A nanobody against adenosylcobinamide kinase

The target was adenosylcobinamide kinase from Eubacteriales: MILIIGGAYCGKENFAREYFSVHPVDCTPEEALNAPAILNLHEILWTILELGESTDAYIEQLIMQNPEAVILCDEIGMGVVPVDCLERLWREATGRACYELAKNAEKVIRVVCGIPVFLKD

The starting nanobody, numbered sequentially along its chain, was: QVQLQESGGGLVQPGGSLRLSCAASGSTSGISTMGWYRQVPGKERELVATIQSKGGKYFADSARGRFTISRGNAKNTVYLQMNNLKPEDTAVYYCWSLNKDYGYYGTWGQGTQVTVSS

Folding the sequences together gives this model.
């Protein structure tokens, strides 16, 4: 498993294509369980929360069912704390998800201004 | 190194079928996922379908319901059965494999042309 994090327009997708020769795809929660590379983990987690389901349980399933995935996730939670309750839950859920994924990943890369920083290698 | 060789492309009428084949050779023990991408000139490669070594399958929306994917007995060959082909399926089809032995990287075949035209 590979985890790639960074800001929404930081160059994560281009880095995955160039460095790993993989093309990440937009996935539904169900599709991500079998996809080779996942572009939109943060949006998947939003969808799970909108359905009233457990994001922690979903991440456990993803790790178990798709352990070889390359996963891209936007870093959520930079800046001002939102007033909307769902958005707060989303920030927290995304943080916990990346924490659990990082424990299971062989590599964790943060992309900053198109520059990769290897946090776990 | 892994080398990928595609075959089975060609010209077909709308509504027709083709079967693409890809054989992997070289250092194949680390291959986890195999599949197919396609490219139209001037556009980026897009995912069509993949199959994991454990049999888990992924299909792009454009392929779902029309295409099927399988691996051969030795798991070093992948097949794409394309049914009900449409003109928008015209592209170069690339075999792709993910190898985890050398730091998680994809490998591309040279591509095979599929043309859907009356």
């Amino acid at each position: 498993m590979i985890l790639i994090i960074g800001g929404a327009y930081c160059g994560k997708e281009n880095f995955a294509r160039e460095y790993f020769s993989v093309h990440p795809v937009d996935c539904t929660p169900e599709e991500a369980l079998n996809a080779p590379a996942i572009l939109n983990l943060h949006e998947i987690l939003w969808t799970i929360l909108e359905l009233g389901e457990s994001t922690d349980a979903y991440i456990e399933q993803l790790i178990m069912q798709n352990p070889e995935a390359v996963i891209l996730c936007d870093e959520i939670g930079m800046g001002v704390v939102p007033v909307d309750c769902l958005e707060r839950l989303w920030r927290e859920a995304t943080g916990r998800a990346c924490y659990e994924l990082a424990k299971n990943a062989e590599k964790v890369i943060r992309v900053v201004c198109g520059i990769p920083v290897f946090l776990k290698d | 190194q892994v080398q990928l060789q595609e075959s089975g492309g060609g010209l077909v009428q709308p509504g027709g079928s083709l079967r693409l084949s890809c054989a992997a050779s070289g250092s194949t023990s680390g291959i986890s996922t195999m599949g197919w991408y396609r490219q139209v000139p001037g556009k980026e490669r897009e995912l069509v379908a993949t199959i994991q070594s454990k049999g888990g399958k992924y299909f792009a929306d454009s392929a779902r319901g029309r295409f099927t994917i399988s691996r051969g007995n030795a798991k070093n060959t992948v097949y794409l059965q394309m049914n009900n082909l449409k003109p928008e399926d015209t592209a170069v089809y690339y075999c792709w494999s993910l190898n985890k032995d050398y730091g998680y990287y994809g490998t591309w075949g040279q591509g095979t042309q599929v043309t859907v035209s009356s």

All structures and effects on binding described here were computed predictions, not measurements.

When K54→N was introduced, the predicted verdict for binding was improvement. The lysine, in CDR2, had only brushed the target's M64, Q65 and P67, whereas the shorter asparagine hydrogen-bonded to the backbone of Q65. The binder's T33 and S53 also gained hydrogen bonds to target E68, although its K100 lost a salt bridge there and its Q52 traded a hydrogen bond with target N66 for packing. The new bonds apparently outweighed the losses, and this variant became the current lead.

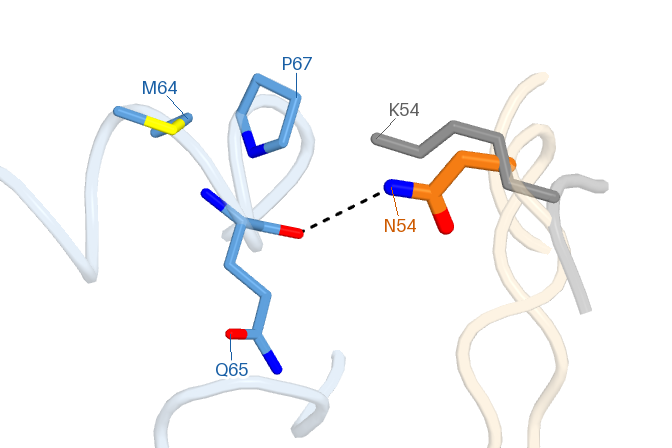
K54→N beside target M64, Q65 and P67, with the old side chain gray, the new one orange and target residues blue. These views use one predicted model apiece and draw its polar contacts as dashes; the text follows the consensus of the predictions, so the two can differ.

G56→R in the binder was expected to lower affinity sharply. This CDR2 glycine had just grazed target N34, and with arginine no reliable binding arrangement emerged. A long, charged side chain may have found no room there.

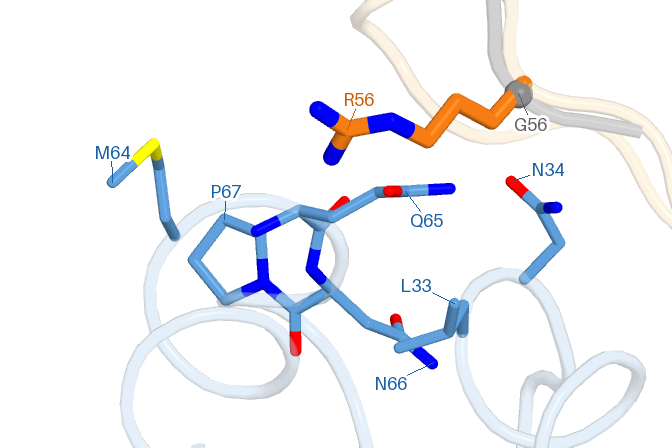
G56→R laid onto the earlier pose, near target L33, N34 and M64 to P67.

As for G56→T, predicted binding suffered severely, and the nanobody could not be placed with confidence. Threonine is small and neutral, so length and charge could not be the whole problem beside target N34. The loop may have needed a backbone shape that glycine adopts most easily.

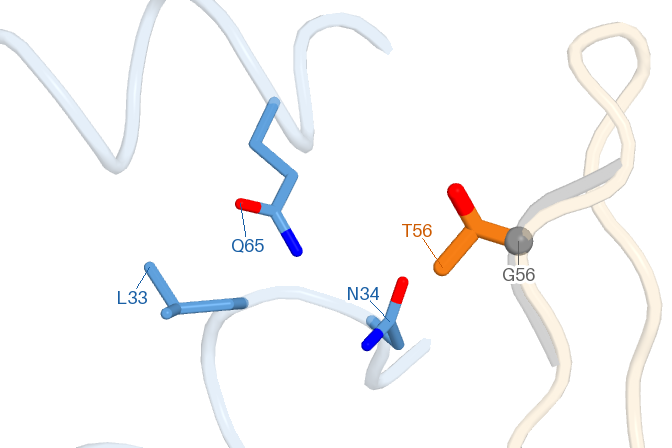
G56→T laid onto the earlier pose, near target L33, N34 and Q65.

The G56→A + Y105→F variant was predicted to bind far worse and gave no dependable complex. It added a methyl group near target N34 and removed a hydroxyl from a CDR3 ring that had skimmed target F20. The earlier rounds cast suspicion on the loss of glycine, but the two effects were not separated.

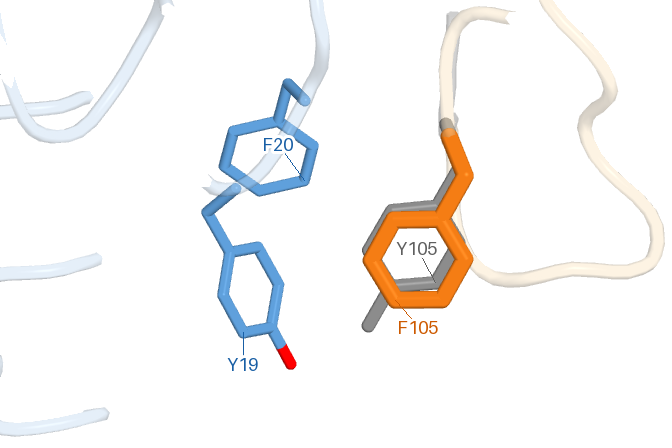
Y105→F beside target Y19 and F20.

When S32→H + G106→I was introduced, the computed verdict was severe impairment, with no settled pose. In CDR1, S32 had rested against target E68, while G106 in CDR3 had shared a backbone-to-backbone hydrogen bond with target F20. Such pairing requires a close approach that a branched isoleucine might obstruct, though either mutation could have been responsible.

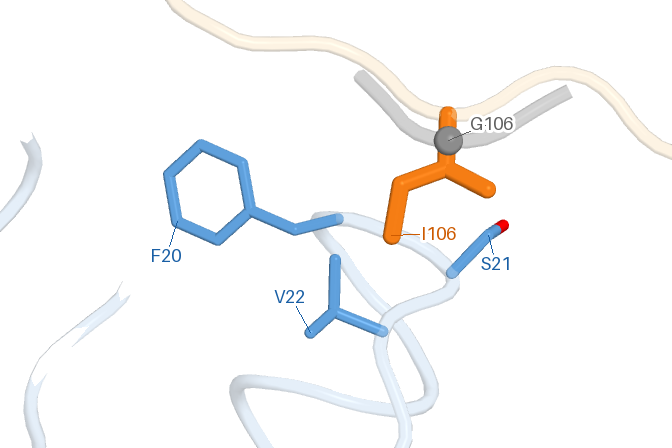
G106→I laid onto the earlier pose, near target F20, S21 and V22.

G103→D in CDR3 was expected to raise affinity. The glycine had lightly touched target F20 and K107, and the aspartate did little more, also brushing Y19, while the binder's W108 lost its packing on target H23. A negative charge near K107 was plausibly favorable, but the contacts did not clearly explain the gain. The mutation joined K54→N in the current lead.

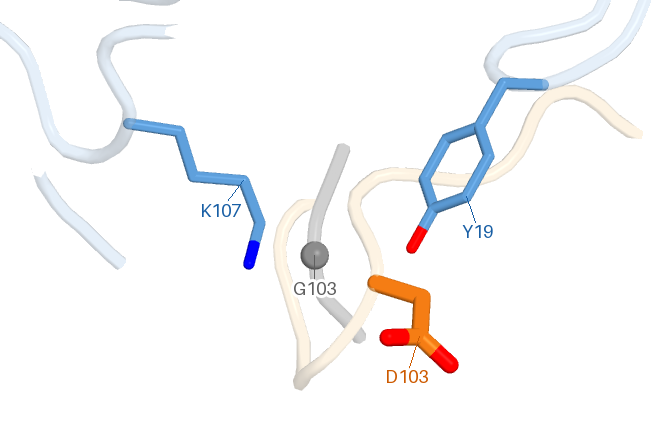
G103→D beside target Y19 and K107.

In the case of Y58→K, modelled binding suffered greatly. The CDR2 tyrosine had lain across the target's V25, E31, N34, A35 and P36, and no convincing complex remained without it. Although lysine could in principle pair with E31, its thin, flexible chain was probably a poor substitute for a broad ring.

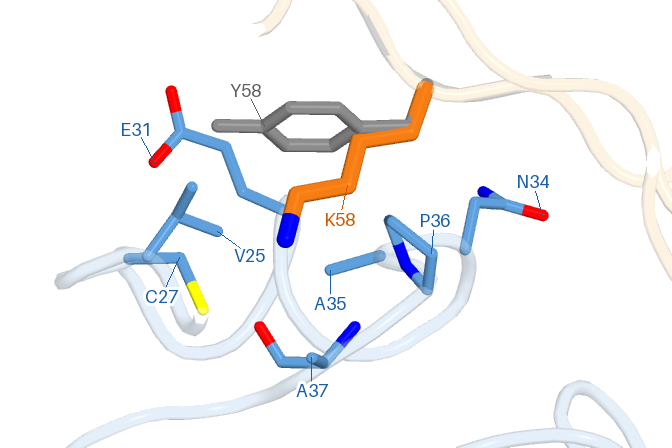
Y58→K laid onto the earlier pose, with target residues including V25, E31, N34 and P36.

The S32→H variant was predicted to bind far worse, again without a trustworthy pose. Histidine alone was thus enough to do the damage, perhaps because its ring could not fit where serine had met target E68. The separate effect of G106→I remained unknown.

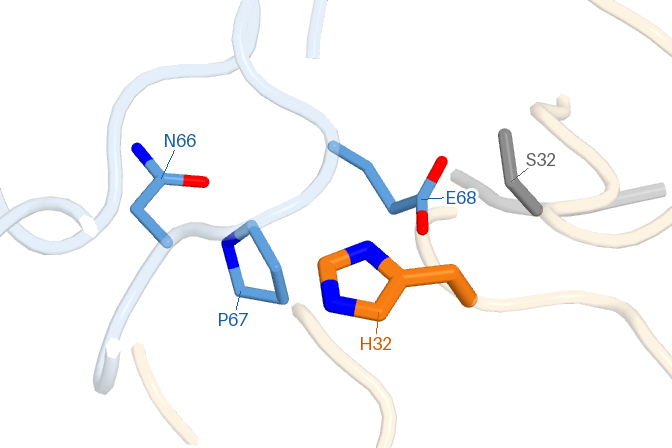
S32→H beside target N66, P67 and E68.

When Y105→W was introduced, the predicted verdict was heavy impairment. In the current lead this CDR3 tyrosine leaned on target Y19, but the variant had no well-defined placement. Aromatic character was evidently insufficient, and the larger indole may have been the wrong shape for the space.

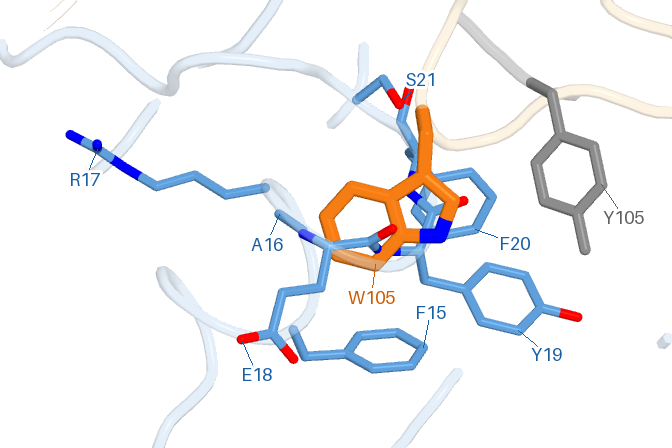
Y105→W laid onto the earlier pose, near target F15 to S21.

Y58→R in the binder was expected to lower affinity steeply, and no credible pose was found. Arginine has a flat end group capable of stacking, but it is charged and apparently could not replace tyrosine against the nonpolar V25, A35 and P36 of the target.

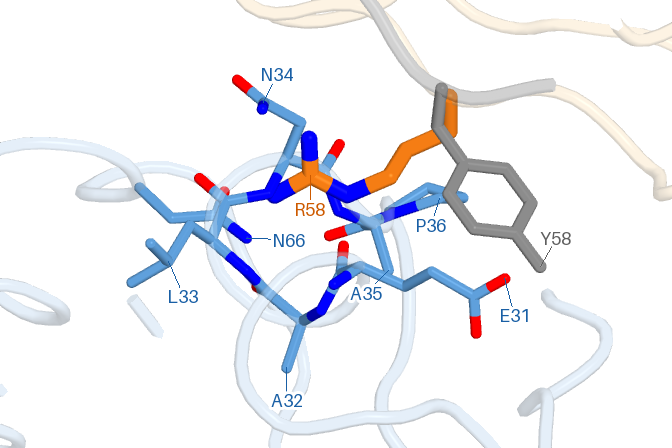
Y58→R laid onto the earlier pose, near target E31 to P36 and N66.

With W96→F, computed binding suffered, though less drastically. The CDR3 tryptophan had packed against target V22 and P36 and hydrogen-bonded to the backbone of S21. Phenylalanine, smaller and lacking the indole NH, kept only V22. New packing by the binder's R45, Y104 and Y105 on target H23, E68 and S21, respectively, did not make up the difference.

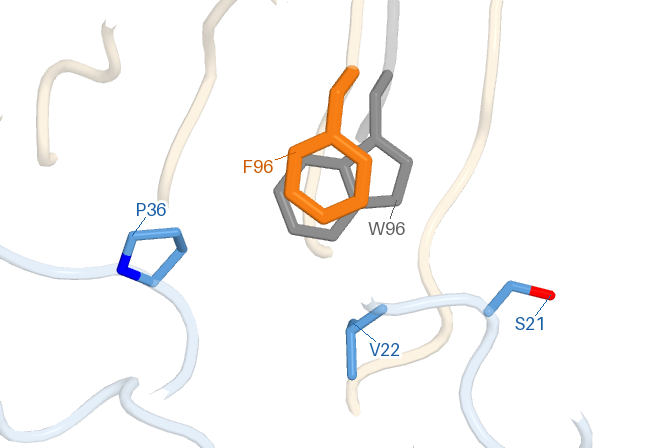
W96→F beside target S21, V22 and P36.

The K57→T + Y102→P variant was predicted to bind about as well as the current lead and was not kept. In CDR2, threonine grazed target N34 as lysine had. In CDR3, proline gave up a faint contact with target K107, against which the binder's Y104 now packed. Both mutated positions seemed peripheral.

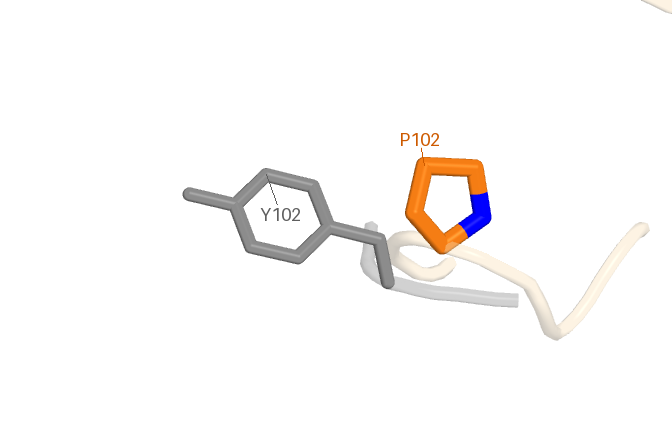
Y102→P, with no target residue close enough to be drawn.

When Y58→T was introduced, the modelled verdict was severe impairment, with no reliable complex. Because threonine is neutral, added positive charge could not explain every loss at this position. The likelier common cause was removal of the ring that covered target V25 and P36 and their neighbors.

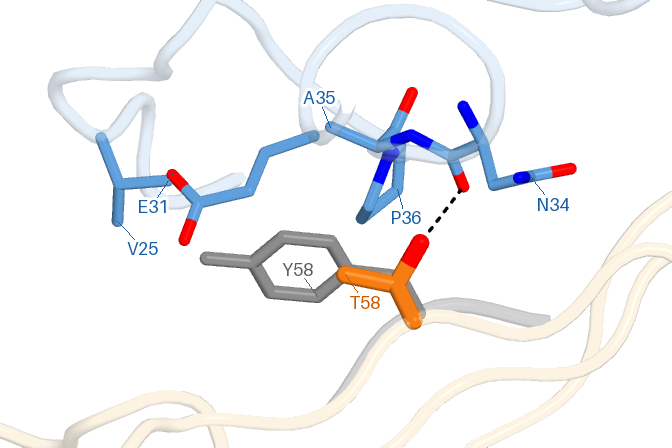
Y58→T beside target V25, E31, N34, A35 and P36.

Y58→G + Y104→I was expected to lower affinity greatly and left the pose uncertain. Glycine removed the CDR2 side chain altogether, while isoleucine replaced a CDR3 ring that had rested on target I2 and F20. Losing Y58 could have sufficed, so the round said little about Y104.

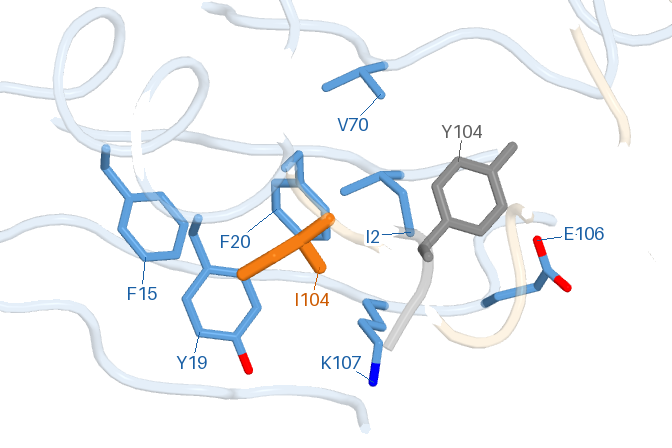
Y104→I laid onto the earlier pose, with target residues including I2, F20, E106 and K107.

With L98→W + Y102→D, both in CDR3, predicted binding improved. Leucine had scarcely reached target F20, V22, E68 and V70, whereas tryptophan packed against the hydrophobic cluster of I2, F20, V22 and V70. The aspartate lost tyrosine's slight touch on target K107 and made no lasting contact. Elsewhere, the binder's Q52 gained a hydrogen bond to the backbone of target N34, its K100 recovered the salt bridge with E68, and its W108 again packed on H23. Better filling of the cluster was the likeliest explanation, although neither mutation was tested alone. Both entered the current lead.

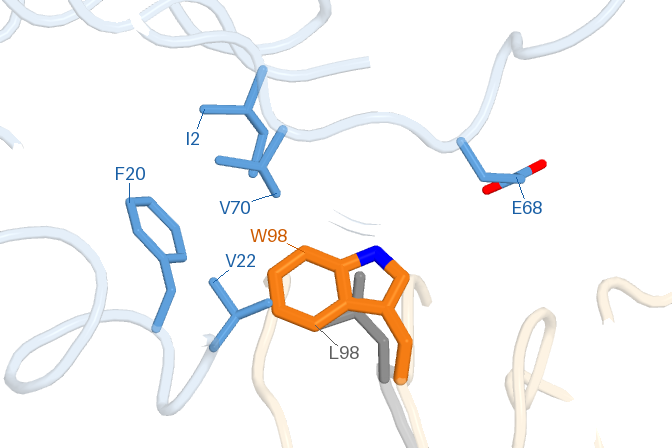
L98→W beside target I2, F20, V22, E68 and V70.

The K57→L variant was predicted to bind about as well and was not adopted. Leucine, like lysine, only skimmed target N34, and the binder's Q52 lost its hydrogen bond to that residue's backbone at no evident cost. Position 57 again appeared tolerant.

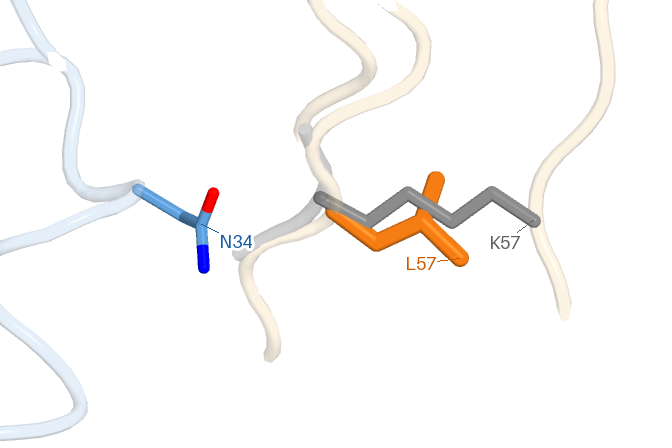
K57→L beside target N34.

The best design carried K54→N + L98→W + Y102→D + G103→D. It was predicted to bind far better than the starting nanobody, with moderate confidence in its modelled interface.

Its sequence was: QVQLQESGGGLVQPGGSLRLSCAASGSTSGISTMGWYRQVPGKERELVATIQSNGGKYFADSARGRFTISRGNAKNTVYLQMNNLKPEDTAVYYCWSWNKDDDYYGTWGQGTQVTVSS

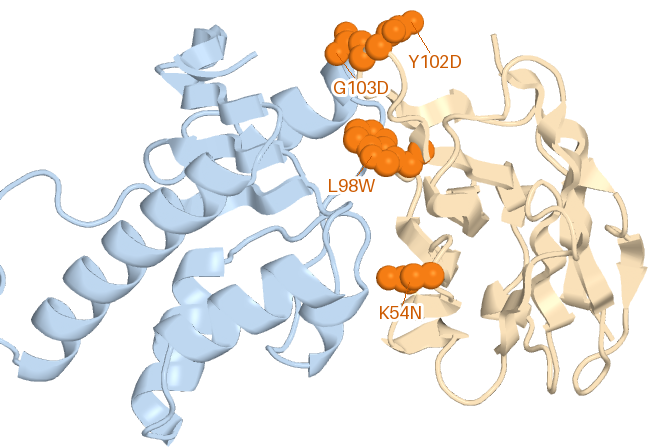
The final complex, with the target pale blue, the binder pale orange and side chains that differ from the start as orange spheres.

Overall, the predictions favored large aromatic side chains on the target's nonpolar patches: Y58 over target V25, A35 and P36; W96 on V22 and P36, with a hydrogen bond to the S21 backbone; and probably W98 on I2, F20, V22 and V70. The binder's Y104 also covered target I2 and F20 and hydrogen-bonded to E106.

Around these, the predictions favored short polar side chains, namely asparagine at 54 and aspartate at 103, the latter forming a salt bridge with target K107 in the final model. The binder's E44, R64 and K100 paired with target R17, E31 and E68, and its framework Y37 and L47 rested on target H23 and on V25 and P36, but these positions were never varied.

The predictions argued against replacing Y58, shrinking W96, adding a side chain at G56, or enlarging S32 or Y105. Keeping G106 for its backbone pairing seemed prudent, though unproven, while positions 57 and 102 appeared to leave the most freedom.